# Minibinder variants against a bacterial ArsR/SmtB family transcription factor

A histidine stands out among the leucines and phenylalanines of a helical patch on this target, a bacterial metalloregulator of the ArsR/SmtB family of transcription factors. The starting design, a 68-residue minibinder, lays helix 1 across the patch and brings helix 3 up to a neighbouring loop.

Target sequence: MYIYADIIWIFIIMDKETKILKVLSESNRLRLAILLAREGEVCVCQLAAAVDEPEYKVSRHLGIMRAAGLVTARREGTWMYYTLAEPSCPLQSHLIVFLKTGFNSHPTVKADRKLLKQVKCRT

Starting binder sequence: YDLDQFDNPYIKFAYAFLIARLAIDEDKGGERAREALRVFERFLESVRGNPHLYADAKRWFEETRRLQ

All structures here are modelled, and every binding outcome is predicted from them rather than measured. Each variant is made from the current lead, the best design so far, and compared with it. Substitutions always refer to the binder.

1. Y15R/F17K puts positive charges in place of two aromatic residues on helix 1: Y15, which rests on target L21, and F17, which lies against target H94 and F98. The variant ranks far worse than the starting design. It has no reliable modelled placement, plausibly because charged groups are costly to bury on so nonpolar a surface.

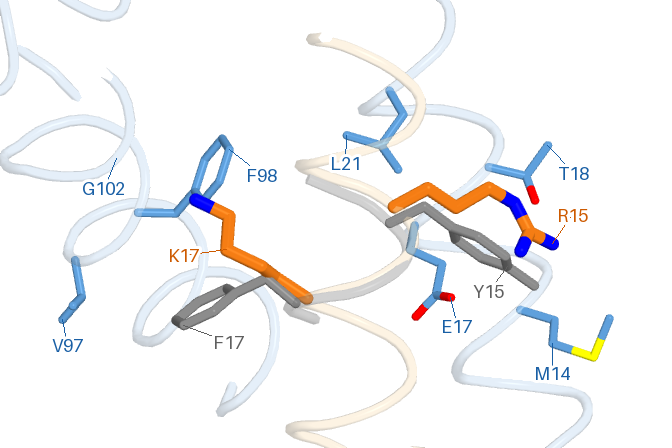
Y15R/F17K laid onto the earlier pose near target L21, V97 and F98, with old side chains gray, new ones orange and target residues blue. Only one of the repeated predictions is pictured each time, with dashes for its possible hydrogen bonds; the text goes by what most predictions agree on, which may be fewer bonds.

2. Q5E/I19V alters loop residue Q5, which grazes target T18, and I19 on helix 1, which has no lasting target contact. Predicted binding is essentially unchanged, and the starting design stays the current lead. Binder E5 now meets target K22, and V19 meets target I10 and F11, so added contacts need not bring a net gain.

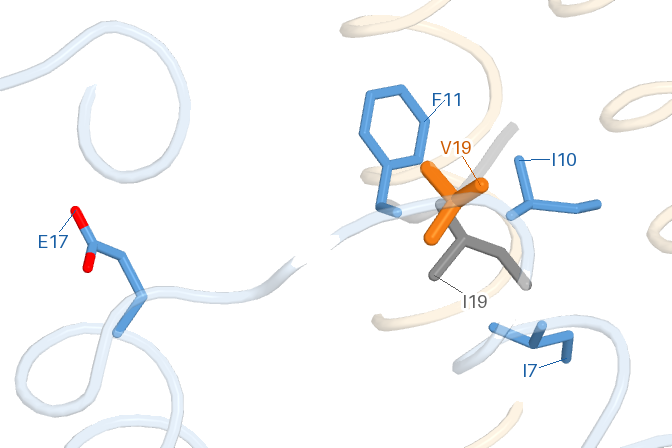
I19V with target I7, I10, F11 and E17.

3. I11R replaces a helix 1 isoleucine nestled among target L21, L24, S25 and L30. Predicted affinity decreases sharply. No dependable pose emerges, and the likely reason is that this leucine-lined hollow suits a compact hydrocarbon side chain and offers little to offset arginine's charge.

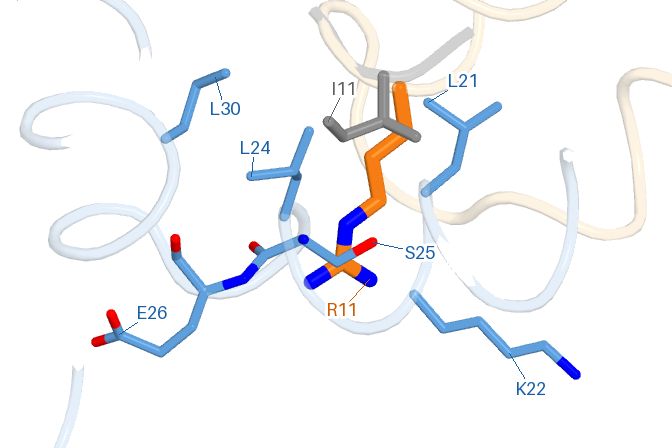
I11R laid onto the earlier pose, with target L21, L24, S25 and L30.

4. D2N/K12R changes one residue in the opening loop and one on helix 1, neither in steady contact with the target. The variant comes out ahead in the prediction and becomes the current lead. The new residues make no steady contact either. The pair removes a negative charge, but the contacts do not explain the gain or show which substitution matters.

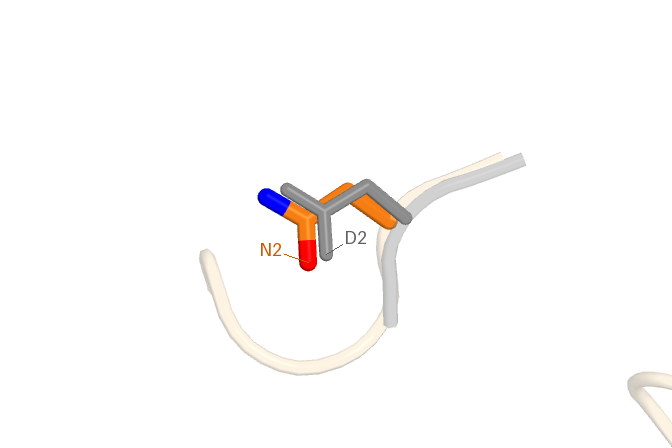
D2N, with no target residue near enough to draw.

5. D25Y exchanges the helix 1 aspartate that hydrogen-bonds to target H94 for a tyrosine. Predicted binding is greatly reduced, and the binder can no longer be placed with confidence. A short carboxylate is a good partner for a histidine ring, and the much larger tyrosine probably cannot reproduce that geometry.

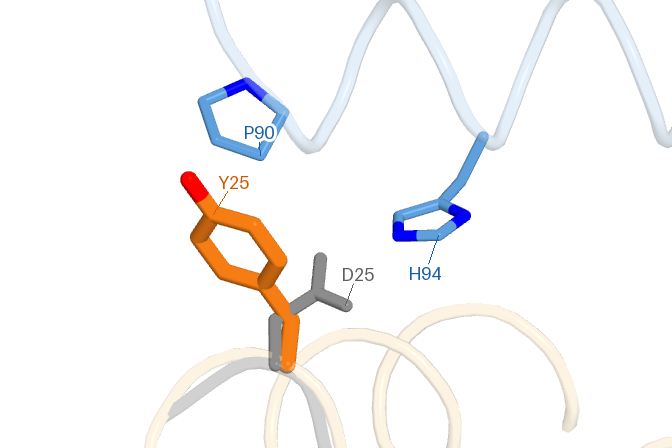
D25Y laid onto the earlier pose beside target P90 and H94.

6. F13I/F17I swaps two helix 1 rings for branched side chains. F13 touches target F98 and F103, while F17 touches target H94 and F98. This variant underperforms in silico. The binder shifts, with I13 making no stable contact and I17 keeping only target F98. Isoleucine may cover these target rings less well, though the two substitutions cannot be judged separately.

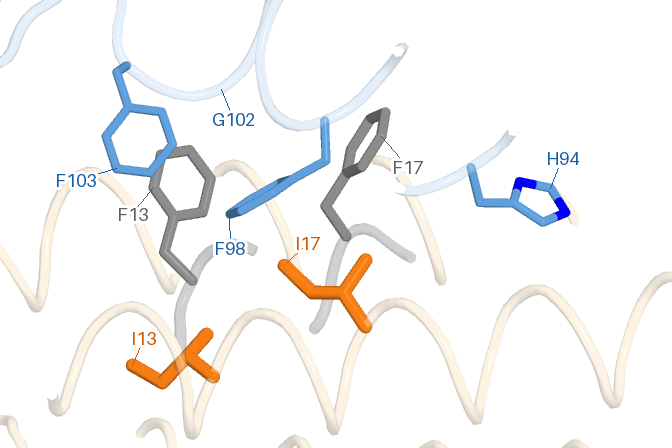
F13I/F17I with target H94, F98, G102 and F103.

7. Y1F/A14I removes the hydroxyl from Y1, which has no regular target partner, and enlarges A14, which touches target F98 from helix 1. Predicted affinity increases, and both substitutions are carried forward. In a shifted pose, binder F1 lies against target S27, L30, R31, H106 and V109, while I14 spans target L21, F98 and F103. Either could help by burying more nonpolar surface.

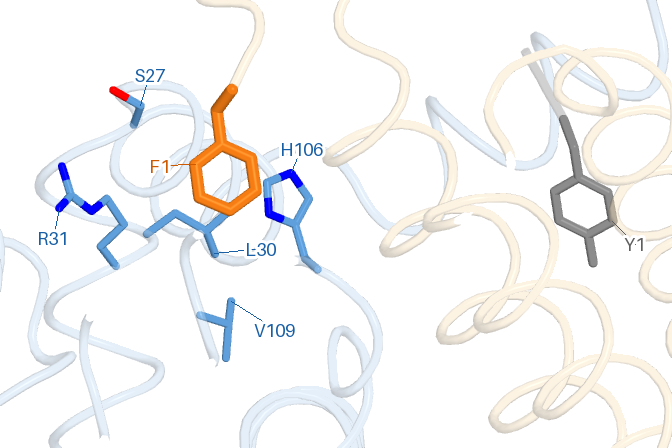
Y1F with target S27, L30, R31, H106 and V109, the old binder laid onto the new pose.

8. I14A restores alanine in place of the isoleucine that bridges target L21, F98 and F103. The variant falls far behind in the prediction. Binder A14 reaches only target F98, and F1 loses target L30 and H106. This single change isolates the value of I14, which probably fills a hydrophobic space that a methyl group leaves open.

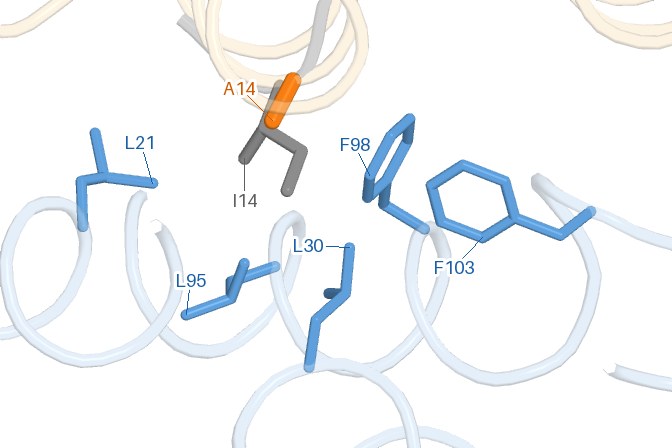
I14A with target L21, L30, L95, F98 and F103.

9. F17W/A33K enlarges the ring facing target H94 and F98 and adds a charge at A33, a helix 2 position without steady target contact. It ranks far worse than the current lead. W17 keeps the same partners and K33 finds none, while binder F1 loses target L30 and R32 loses target W9. Tryptophan may be too bulky here, although an indirect effect of the lysine is also possible.

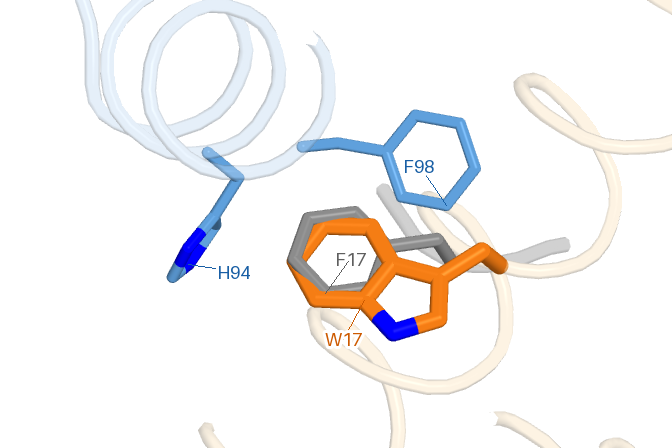
F17W beside target H94 and F98.

10. R32I/D56A changes R32 on helix 2, which leans on target W9, and D56 on helix 3, which contacts target G102 and F103 and hydrogen-bonds to the backbone and side chain of target S105. A large decrease in predicted affinity follows. The pose moves, I32 meets target I3 and D6, and A56 only brushes target G102. Losing the hydrogen bonds is a plausible cause, but R32I may contribute.

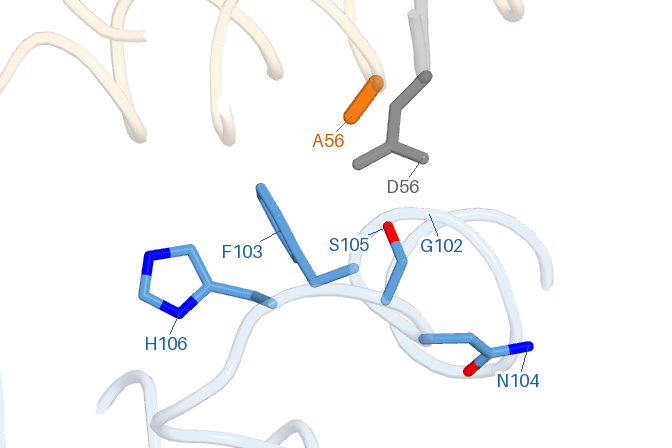
D56A with the target segment from G102 to H106.

11. L53A shortens a helix 3 leucine that makes only glancing contact with target F103. The variant underperforms by a wide margin in silico. A53 has no steady partner, and contacts change elsewhere: binder F13 leaves target F103, F1 leaves target L30, and R32 trades target W9 for the backbone of I10. The leucine may therefore brace the binder residues that form the interface.

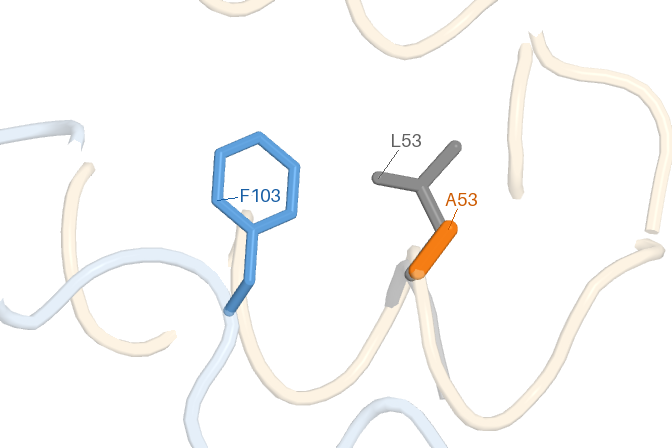
L53A near target F103.

12. F1R/L18A replaces F1, which sits against target S27, L30, R31, H106 and V109, and L18, which reaches from helix 1 to target L21, L91, H94 and L95. Predicted binding is strongly reduced. The binder shifts, R1 holds no steady contact, and A18 just skims target L21 and L91. Both substitutions give up hydrophobic packing, so either could account for the loss.

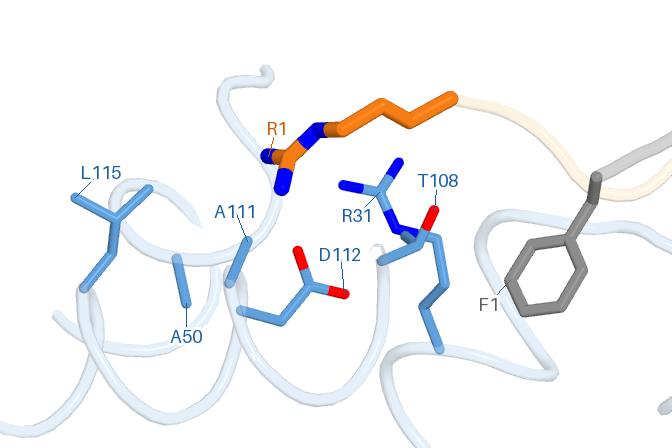
F1R with target R31, T108, A111 and D112, the old binder laid onto the new pose.

13. F13H puts a smaller, more polar ring where phenylalanine contacts target F98 and F103. It outperforms the current lead in silico and takes its place. H13 keeps target F98, and binder L22 gains target H94, although F1 loses target H106 and W60 loses target T101. Histidine may preserve flat ring packing while letting helix 1 settle differently, but the contacts give no clear explanation.

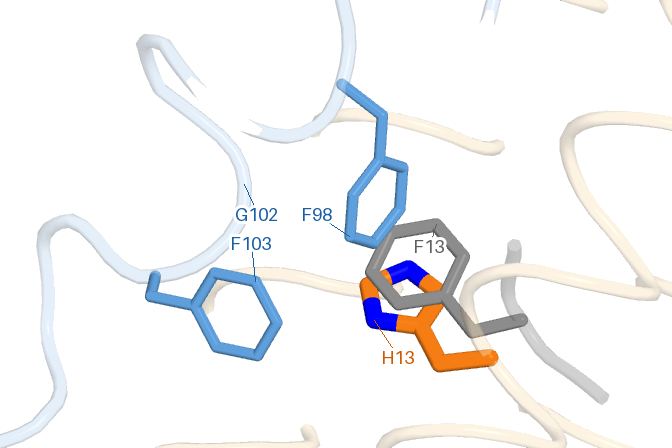
F13H with target F98, G102 and F103.

14. I14A/H52D trims I14, now against target F98 and F103, and replaces H52 on helix 3, which touches target S105 and P107 and hydrogen-bonds to the S105 backbone. The pair ranks worse. A14 retains only target F98, and D52 keeps its neighbours without the hydrogen bond, while binder D56 gains one to the backbone of target N104. Lost packing and the lost bond could each play a part.

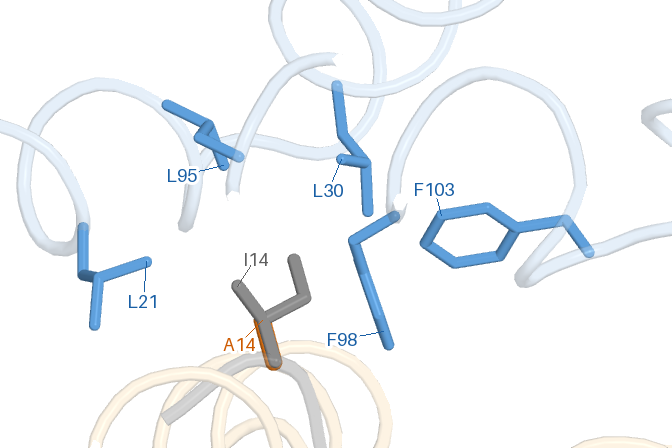
The I14A substitution of I14A/H52D, with target L21, F98 and F103.

15. I14A alone shortens the same isoleucine at target F98 and F103, leaving binder H52 in place. Predicted affinity decreases. Alanine again touches target F98 but not F103, which supports the idea that this position needs nonpolar bulk. I14A is thus enough to cause a loss, and the effect of H52D remains unclear.

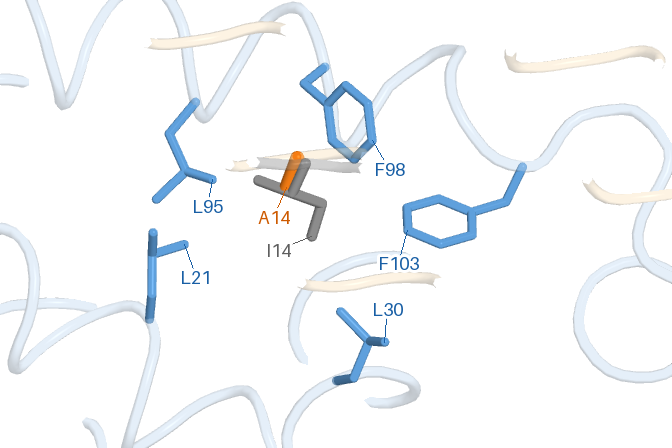
I14A among target L21, L30, L95, F98 and F103.

16. F17W/L22Y enlarges two helix 1 residues: F17, beside target H94 and F98, and L22, beside target P90, L91 and H94. The variant comes out far behind in the prediction. W17 retains both partners, whereas Y22 keeps target L91 but exchanges P90 and H94 for W9 and I13. Crowding around target H94 is a possible cause, though neither substitution is tested alone.

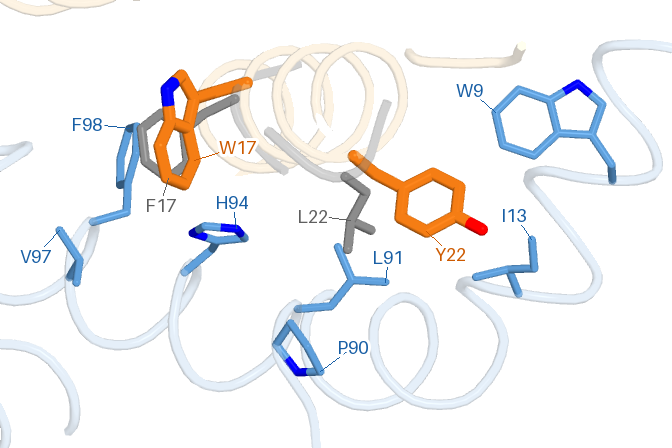
F17W/L22Y with target W9, I13, P90, L91, H94 and F98.

17. R21L/R32I turns two arginines into hydrophobic residues. R21 on helix 1 lies along target H94, and R32 lies along target W9. Predicted binding is much reduced, with no trustworthy pose from which to read new contacts. Arginine can pack against a ring while keeping its charged tip in water, which may suit these positions better than a short hydrocarbon.

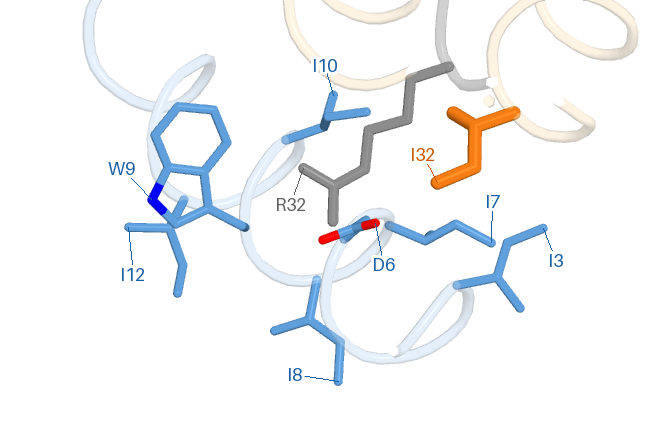
R32I with target I3, D6, W9 and I10.

18. R21L/A23F pairs the same substitution beside target H94 with a ring at A23, a helix 1 residue touching target W9. This combination ranks far worse. The new leucine still meets target H94, and F23 reaches target W9 and I10, but binder L22 loses target P90 and H94. Either substitution might disturb how this end of the helix sits.

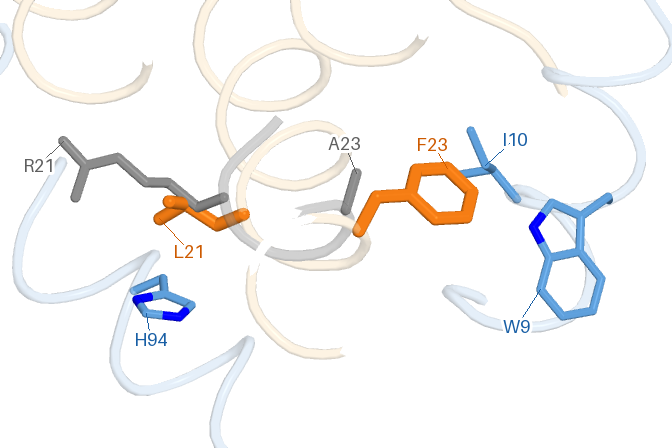
R21L/A23F with target W9, I10 and H94.

19. D56Y/W60M alters helix 3, where D56 touches target G102 and F103 and hydrogen-bonds to S105, and W60 covers target V97, F98 and G102. Predicted affinity decreases steeply. In a shifted pose, Y56 still bonds to target S105 but loses its other partners, and M60 keeps only target F98. Binder R59 also loses its bond to the target T101 backbone, suggesting that helix 3 fits less closely overall.

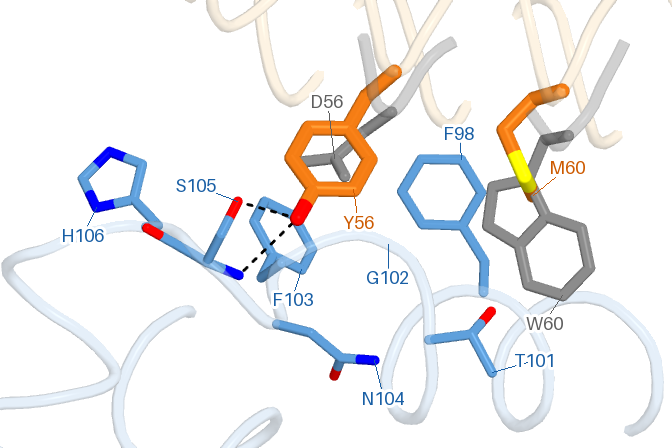
D56Y/W60M with target F98, T101, G102, F103 and S105.

The best design overall is variant 13, which carries Y1F/D2N/K12R/F13H/A14I. It ranks far better than the starting design, and its interface is predicted with confidence.

Final binder sequence: FNLDQFDNPYIRHIYAFLIARLAIDEDKGGERAREALRVFERFLESVRGNPHLYADAKRWFEETRRLQ

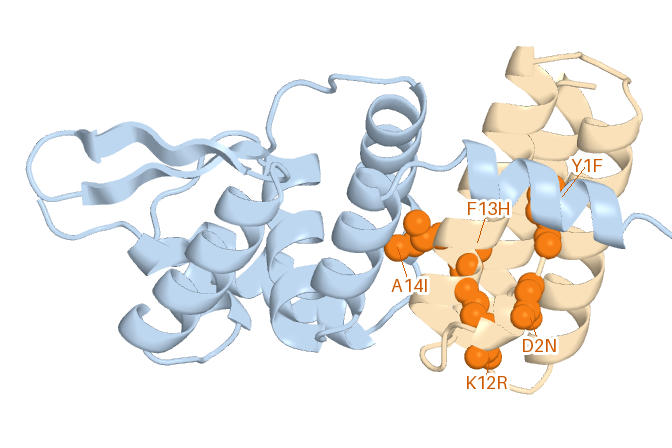
The whole final complex, with the target pale blue, the binder pale orange and the side chains that differ from the start as orange spheres.

The predictions favor a hydrophobic face on binder helix 1, with I11 against target L24 and S25, I14 against target F98 and F103, and L18 against target L91, H94 and L95. Single substitutions support I11 and I14, while the case for L18 rests on a paired change. Position 13 does better with histidine than with phenylalanine. The separate contributions of F1, N2 and R12 are unresolved, and none is a steady contact in the final model.

Around target H94, the favored arrangement is a short hydrogen-bonding partner, binder D25, together with packing from F17, R21 and L22. On helix 3, binder H52, D56 and R59 supply hydrogen bonds to target S105 and T101, W60 covers target V97 and F98, and L53 appears to give support despite little direct contact.

The predictions argue against charge in the hydrophobic face, alanine at positions 14 or 53, and tyrosine at position 25. Less directly, paired substitutions warn against resizing F17, enlarging L22, making R21 or R32 hydrophobic, and replacing D56 or W60.